# Mutating a minibinder against Glr3497

The binder covered a largely nonpolar surface of the Glr3497 protein from Gloeobacterales, where helices rich in alanine and other hydrophobic residues lay beside short strands and loops, with arginines along the border. It was an 85-residue minibinder that met this surface with two helices and the loop between them. Nothing was assayed: all structures and effects on binding were predicted by a model.

Target sequence: MSTSLSLKDTQRGDVRLETDLPPLAGYLRKPDHWIPVGFRPLKVEAAAGTYRLQLPEFGALGFRVAPRVALRVVEEDERLYRLHSVPLPDPGYAVDFDGLFRLDPAARAVAVFWEANFGIRIELPGFLGMFPQPVVQAAAQAAVSAMNAGVCRSLVGNICRDFRARPPGSP

Starting binder sequence: SEDSPEDAGLSPEEKAERKRLRKEAVEFVKAELKVLDKKVKVQSEAEKKHLKETGEPLLSFATASELEKIVKITRAGLKYLEKRL

This is the structural model for those sequences.
């Protein structure tokens, strides 16, 4: 008596970095560096351009899931970097993630716009059938949205802190 | 307790099983609320401490406010189930 539930959440934001475009683009071209830094304190396993990690546990009404994700990074051009999920064969859930960084240079800074589209299909425990479907939907949505917002907040914050702290003239 | 519309037409055996399942769900959700209430308190104190010590917001995977929203939804769910015991 389990329920399959599909949830989606989009987070968006921007940050301004006092830099020229080439240093920032050079930084983003090295995902072997910024992916592990950005996802701290989560452990990231990198192999052949694929980054695997377990997302923070989320849930509500007593259900909990800590999904594994595998990500790849693609530079579409100097000003556009995308993160895509790669399917993993996990029982009980399937993740579909698509995110981006868009760089918009100005005279003394680069505006970095970001977006994260998180999707997950989850097989929920049968006891959730005791609740009305709208309650289950609202609870699960709140949990997914909090997790996506928190991961995005940490990723962007860690990357910006790391970028700002690097030595001048760093490659 | 309350007559539940979703139980109408069920055999006595089916009604007993659903009542048992509701009781199990209530106990499970109560236990979850205790864990969540503690997480809200711990997270709230960590946020206050970090802000006081550094002047900057704590970077975390869930804020106390986000956890409180989940608590509120979970409490509403518990109230729904308790009316149907």
């Amino acid at each position: 008596m389990s329920t399959s539930l599909s949830l989606k959440d989009t987070q968006r934001g921007d940050v301004r970095l006092e830099t020229d475009l080439p240093p920032l683009a050079g930084y983003l071209r090295k995902p072997d560096h910024w992916i592990p830094v950005g996802f701290r304190p989560l452990k990231v396993e990198a192999a052949a351009g694929t980054y695997r990690l377990q997302l923070p546990e989320f849930g509500a009404l007593g259900f909990r899931v800590a999904p594994r994700v595998a990500l790849r990074v693609v530079e579409e051009d100097e000003r556009l970097y995308r993160l895509h999920s790669v399917p993993l064969p996990d029982p009980g859930y399937a993740v579909d993630f698509d995110g981006l960084f868009r760089l918009d240079p100005a005279a003394r800074a680069v505006a970095v716009f970001w977006e994260a589209n998180f999707g997950i299909r989850i097989e929920l425990p049968g006891f959730l059938g005791m609740f009305p479907q709208p309650v289950v939907q609202a609870a699960a949505q709140a949990a997914v949205s909090a997790m996506n917002a928190g991961v995005c907040r940490s990723l962007v914050g860690n990357i910006c802190r790391d970028f700002r702290a690097r030595p001048p003239g760093s490659p | 307790s309350e007559d539940s519309p979703e139980d109408a037409g069920l055999s006595p055996e089916e009604k007993a099983e659903r009542k048992r399942l509701r009781k199990e769900a209530v106990e499970f959700v109560k236990a979850e609320l205790k864990v969540l209430d503690k997480k809200v308190k711990v997270q709230s104190e960590a946020e206050k401490k970090h802000l006081k010590e550094t002047g900057e917001p704590l970077l975390s995977f869930a804020t106390a406010s986000e956890l409180e929203k989940i608590v509120k939804i979970t409490r509403a769910g518990l109230k729904y189930l308790e009316k149907r015991l």

Each trial made one mutation in the parent, the best design up to that point.

## Trial 1: F28G

For the F28G variant, predicted affinity stayed level with the parent's. F28, in the binder's first helix, had rested against target G62 and F127. Glycine kept no steady contact, and the salt bridge from binder E32 to target R64 also disappeared. The ring therefore seemed to contribute little on balance. The starting design remained the parent.

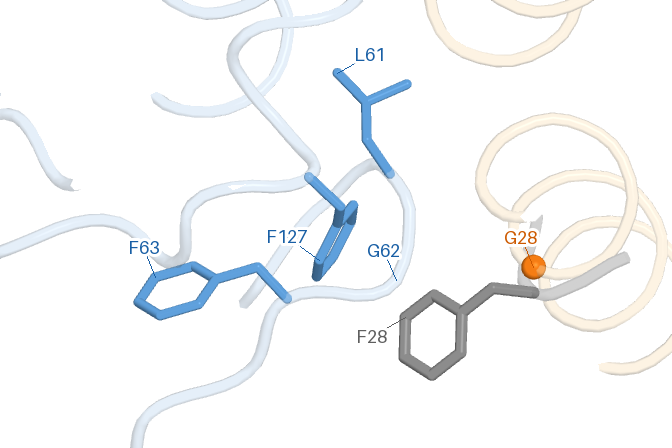
F28G near target L61, G62, F63 and F127, with the old side chain in gray, the new one in orange and target residues in blue. These views use one predicted model apiece and draw its polar contacts as dashes; the text follows the consensus of the predictions, so the two can differ.

## Trial 2: L81E

The binder with L81E matched the parent in predicted binding. Near the end of the second helix, leucine had touched target M130 and F131, whereas glutamate lay against F131 and P132. Binder A25, V29 and K69 also picked up contacts with target F127, L61 and A142, respectively. These may have offset the cost of placing a charge beside nonpolar residues. The mutation was not kept.

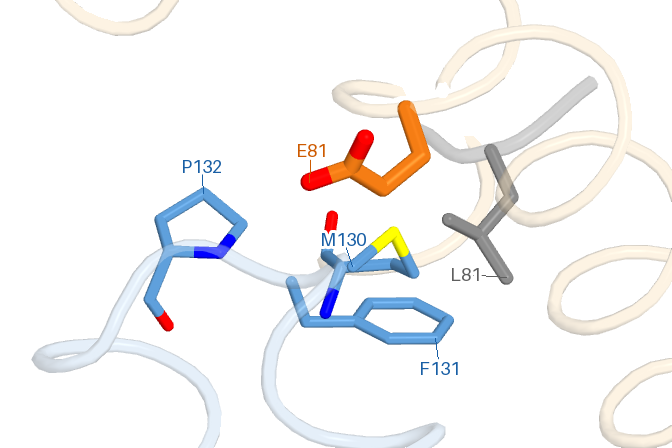
L81E beside target M130, F131 and P132.

## Trial 3: V29R

The V29R change was predicted to hurt binding. Valine in the first helix had packed against target F131, while arginine reached to L61, G62 and F127. Binder K69 gained a contact with target A142, but binder L21, F28 and E32 lost theirs with target M130, F127 and G62, respectively. A long, charged side chain probably fitted this nonpolar spot poorly and disturbed its neighbors. The parent was retained.

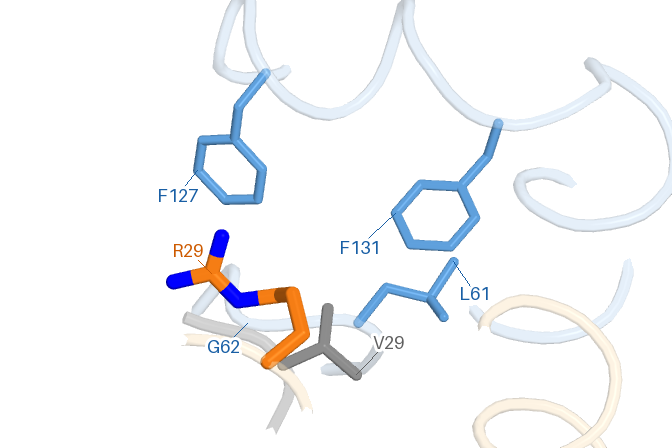
V29R among target L61, G62, F127 and F131.

## Trial 4: S60Q

With S60Q, computed affinity held level. Serine and glutamine at this binder loop position both made a backbone hydrogen bond to target R153, which likely explained why the side chain mattered little. Neighboring binder F61 lost touch with target P41 at no evident cost. Serine stayed.

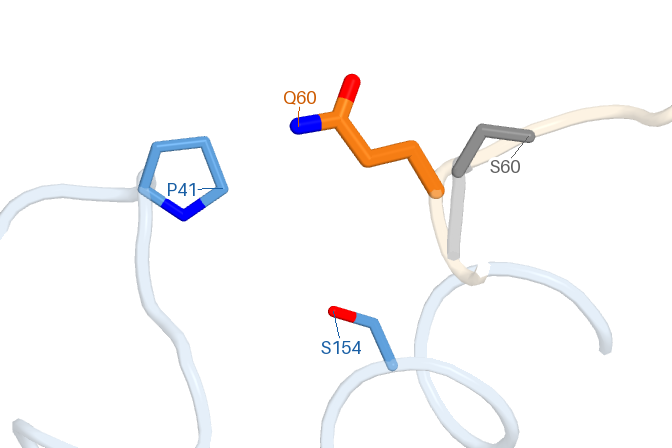
S60Q with target P41 and S154.

## Trial 5: F28K

The binder with F28K was predicted to outbind the parent. Lysine kept the phenylalanine's contact with target F127 but gave up the one with G62. Meanwhile, binder A25 settled against target F127, and binder V29 against target L61.

Lysine's methylene chain can lie along an aromatic ring while its charged tip stays in water. Since glycine here had been neutral, removing the ring was probably not enough, and the gain may have come from a slender side chain that still touched the target. F28K was carried forward.

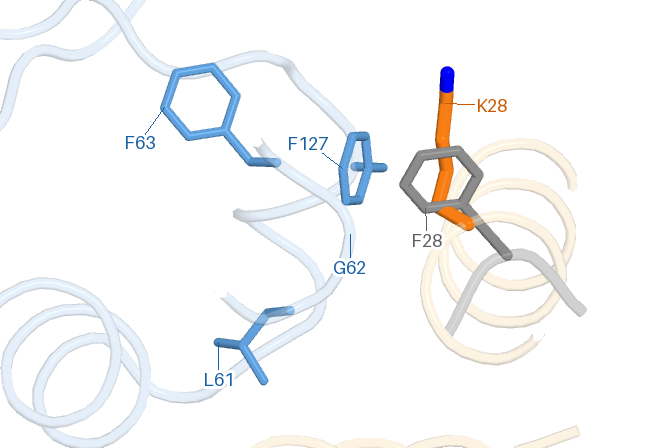
F28K near target L61, G62, F63 and F127.

## Trial 6: A62Q

The A62Q change was neutral for predicted binding. Alanine in the binder's loop had only grazed target R153, and glutamine merely brushed E57 and R153. The longer polar side chain thus found no firm partner, and binder V29 lost its contact with target L61. The mutation was dropped.

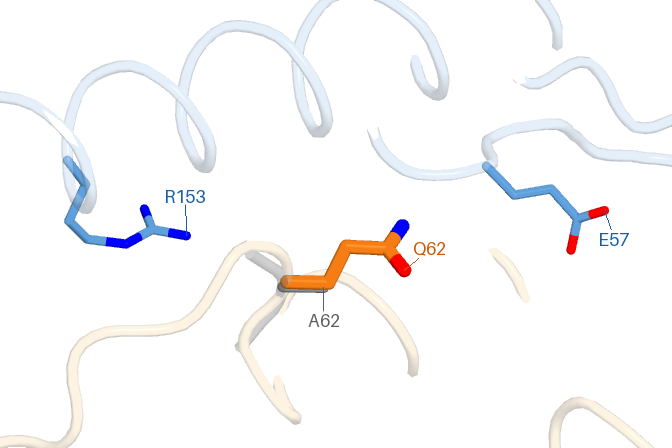
A62Q near target E57 and R153.

## Trial 7: E24K

For the E24K variant, modelled affinity was about the same as the parent's. Neither glutamate nor lysine at this first-helix position held a steady contact with the target, so the reversed charge apparently had little to act on. Binder V29 again slipped away from target L61. Glutamate stayed.

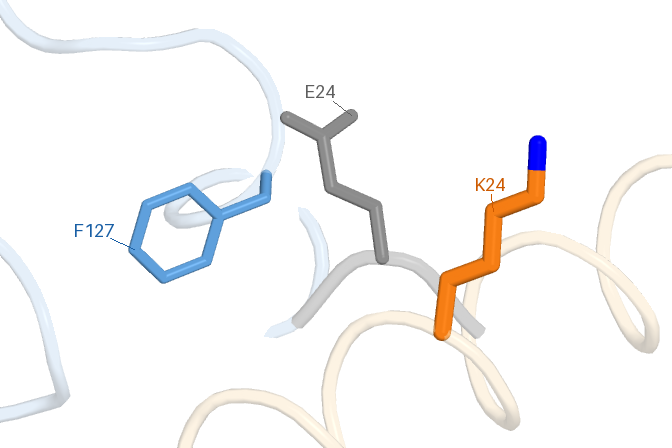
E24K near target F127.

## Trial 8: F61M

The binder with F61M was predicted to bind about as well as the parent. From the binder's loop, F61 had nestled among target P41, L42, P56, V151 and S154. Methionine kept all but P41, and binder E32 gained a contact with target L61. A flexible hydrophobic chain seemed able to stand in for the ring, but offered no advantage and was not kept.

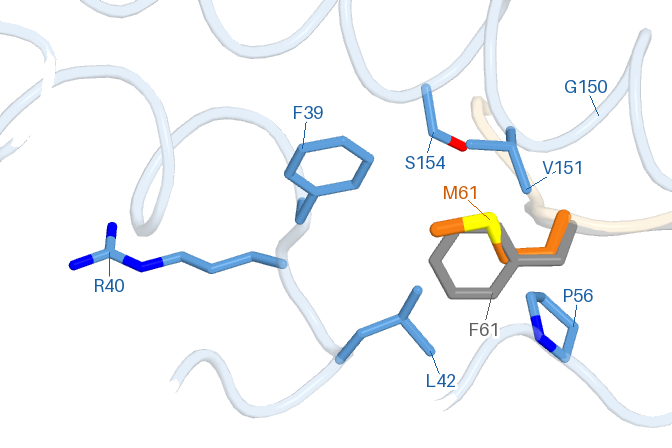
F61M among target F39, R40, L42, P56, G150, V151 and S154.

## Trial 9: F61L

The F61L change left predicted binding much as it was. Leucine preserved the phenylalanine's contacts with target P41, L42, P56 and V151, losing only S154. Together with the methionine result, this suggested that the pocket accepted sizeable hydrophobic groups without needing an aromatic one. Phenylalanine remained in the parent.

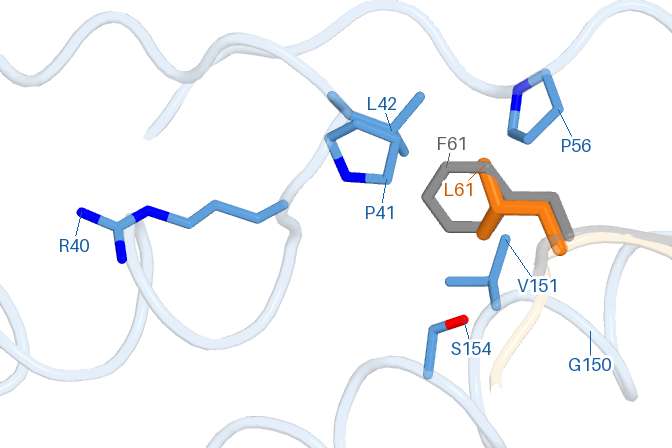
F61L among target R40, P41, L42, P56, G150, V151 and S154.

## Trial 10: Y80M

Predicted affinity stayed level for the Y80M variant. Late in the second helix, tyrosine had lain against target F131 and P132. Methionine shifted to P132 and V135, and binder E32 came into contact with target L61. Trading one nonpolar contact for another appeared to be an even exchange, and the mutation was not adopted.

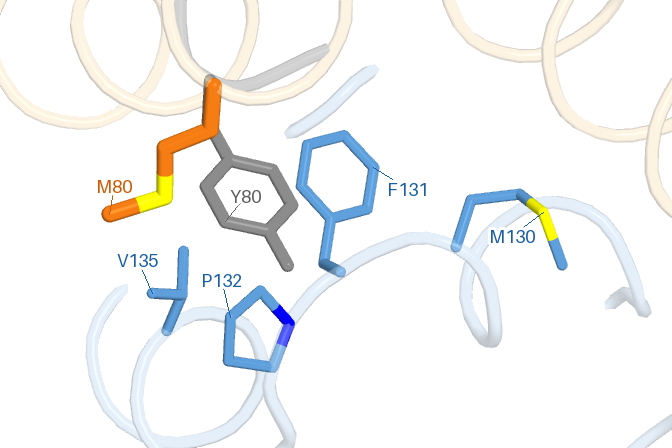
Y80M beside target M130, F131, P132 and V135.

## Trial 11: A25G

The binder with A25G outbound the parent in the prediction. Alanine in the first helix had pressed against target F127, whereas glycine scarcely touched it, and binder E32 gained a contact with target L61.

Glycine usually destabilizes a helix, but losing the methyl group may have let this one sit more comfortably against the target's ring. The contacts did not establish that, and the new E32 contact had also appeared in neutral trials. A25G joined F28K in the parent.

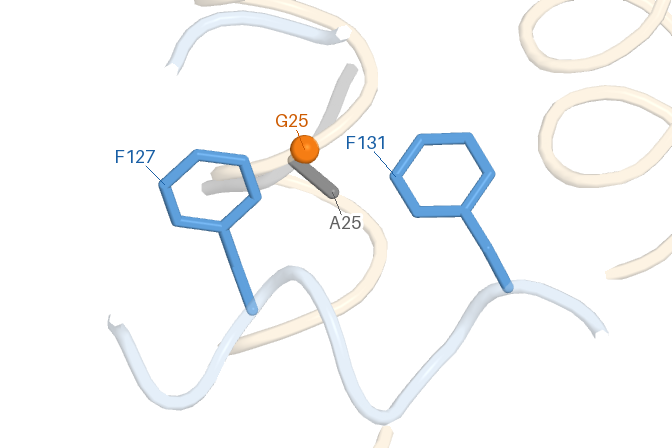
A25G beside target F127 and F131.

## Trial 12: L81F

The L81F change was predicted to hurt binding severely. Phenylalanine touched target M130 and F131, just as leucine had, so the contacts did not explain the drop. Because glutamate had been tolerated here in an earlier parent, a bulky, rigid ring was a plausible culprit. Leucine was retained.

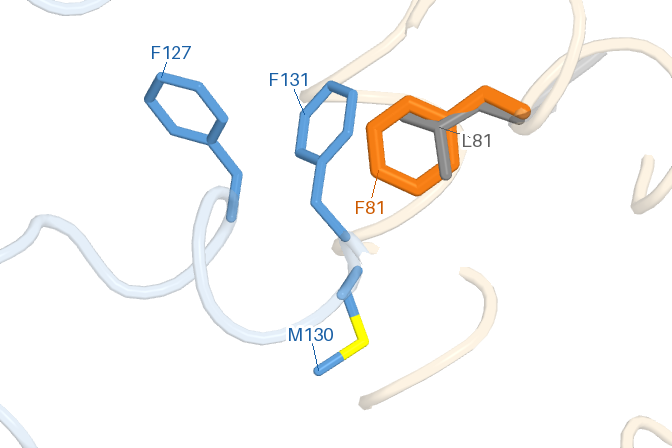
L81F beside target F127, M130 and F131.

## Trial 13: R18A

For the R18A variant, predicted affinity fell. In this parent, arginine in the first helix lay against target M130, and alanine made no lasting contact. Binder L21 also lost target G126 and F127, and binder E24 lost target F127. The long arginine side chain, acting through packing rather than a salt bridge, may have held this stretch of helix against the target. R18 stayed.

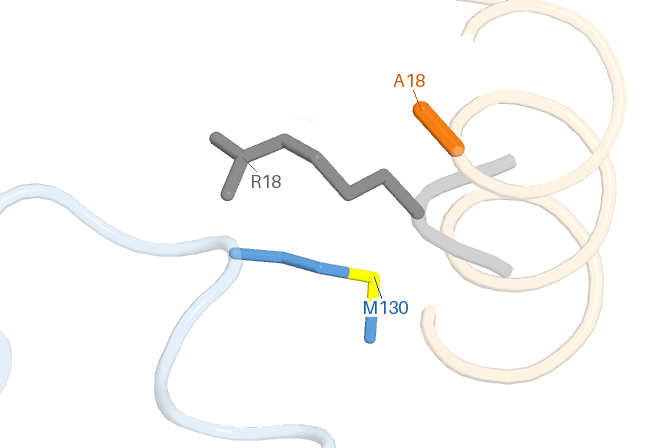
R18A near target M130.

## Trial 14: E24W

The binder with E24W fell far short of the parent in predicted binding. By now binder E24 rested on target F127, and tryptophan touched the same residue. However, binder R18 lost target M130, and binder L21 lost target G126 and F127. The large indole may have pushed the helix away, which would fit the earlier tolerance of slimmer, flexible lysine. The mutation was discarded.

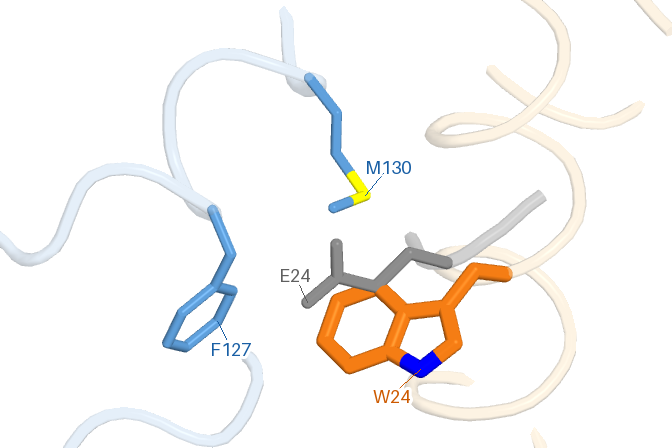
E24W near target F127 and M130, with the old binder laid onto the new pose.

## Trial 15: T74D

The T74D change was predicted to help binding. Threonine in the second helix had made only glancing contact with target A60 and L61, while aspartate formed a hydrogen bond to the L61 backbone. Binder I73 gained packing against target L61, binder E32 exchanged its packing on target L61 for R64, and binder K69 left target A142.

A carboxylate is a good acceptor for an exposed backbone NH, so aspartate plausibly gave this target loop a polar partner that threonine had not supplied. T74D was carried forward.

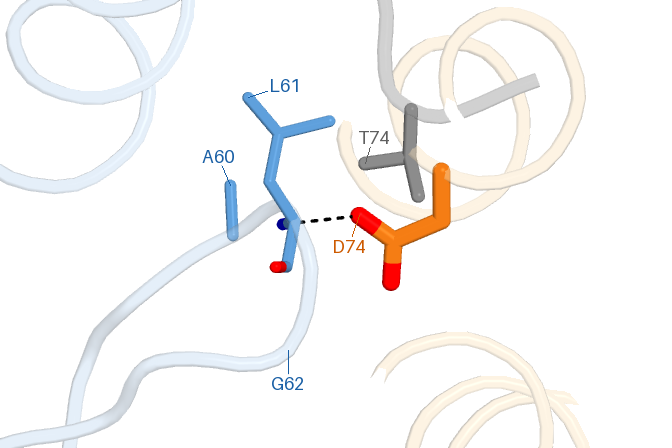
T74D beside target A60, L61 and G62.

## Trial 16: I70T

For the I70T variant, computed affinity stayed level. Isoleucine in the second helix had spanned target A60, A142 and A143, while the smaller, more polar threonine reached only A60. Packing against the other alanines seemed to add little. Isoleucine was kept.

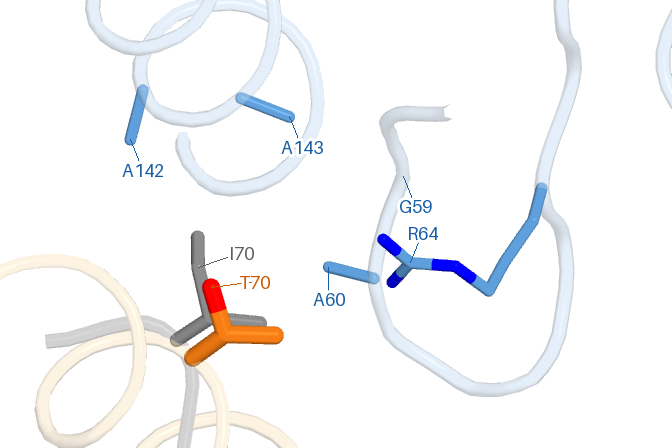
I70T among target G59, A60, R64, A142 and A143.

## The final design

The best design combined A25G, F28K and T74D. It was predicted to bind far better than the starting design, with a confidently modelled interface.

Final binder sequence: SEDSPEDAGLSPEEKAERKRLRKEGVEKVKAELKVLDKKVKVQSEAEKKHLKETGEPLLSFATASELEKIVKIDRAGLKYLEKRL

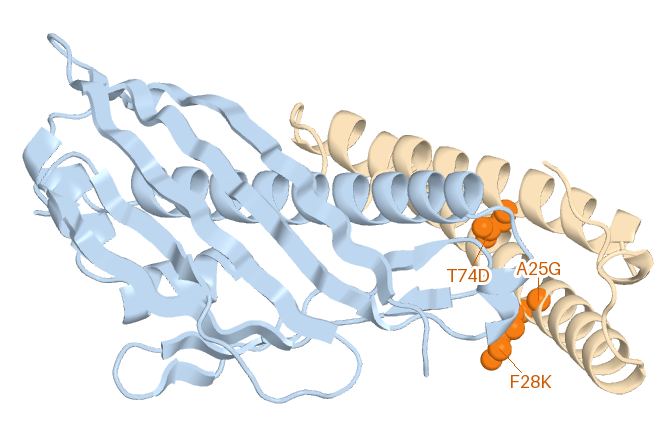
The final complex, with the target in pale blue, the binder in pale orange and the side chains that differ from the start as orange spheres.

## What this target wants from a binder

Around target F127 and M130, the predictions favored slender side chains and room for the first helix. Binder R18, L21, R22, E24 and K28 covered this patch. Arginine was preferred to alanine at 18, lysine to phenylalanine at 28, and glycine to alanine at 25. Nearby, binder Y80 and L81 covered target F131, with methionine tolerated at 80 and glutamate at 81.

At the target's L61–G62 loop, the predictions favored an acidic hydrogen-bond partner for the backbone, supplied by binder D74. Binder V29 and I73 packed against target L61. Binder E32 also hydrogen-bonded to this backbone and formed a salt bridge with target R64, although it was never mutated.

The pocket lined by target L42, P56 and V151 accepted phenylalanine, methionine or leucine about equally at binder position 61. Beside it, binder S60 made backbone hydrogen bonds to target R153 and S154, and the untested binder E66 paired with target R153. Binder positions 60, 62 and 70 tolerated the polar replacements tried.

The predictions argued most strongly against tryptophan at binder position 24 and phenylalanine at 81, and also against arginine at 29 and alanine at 18. Overall, they favored an uncrowded fit over the hydrophobic patch and a polar partner for the exposed backbone.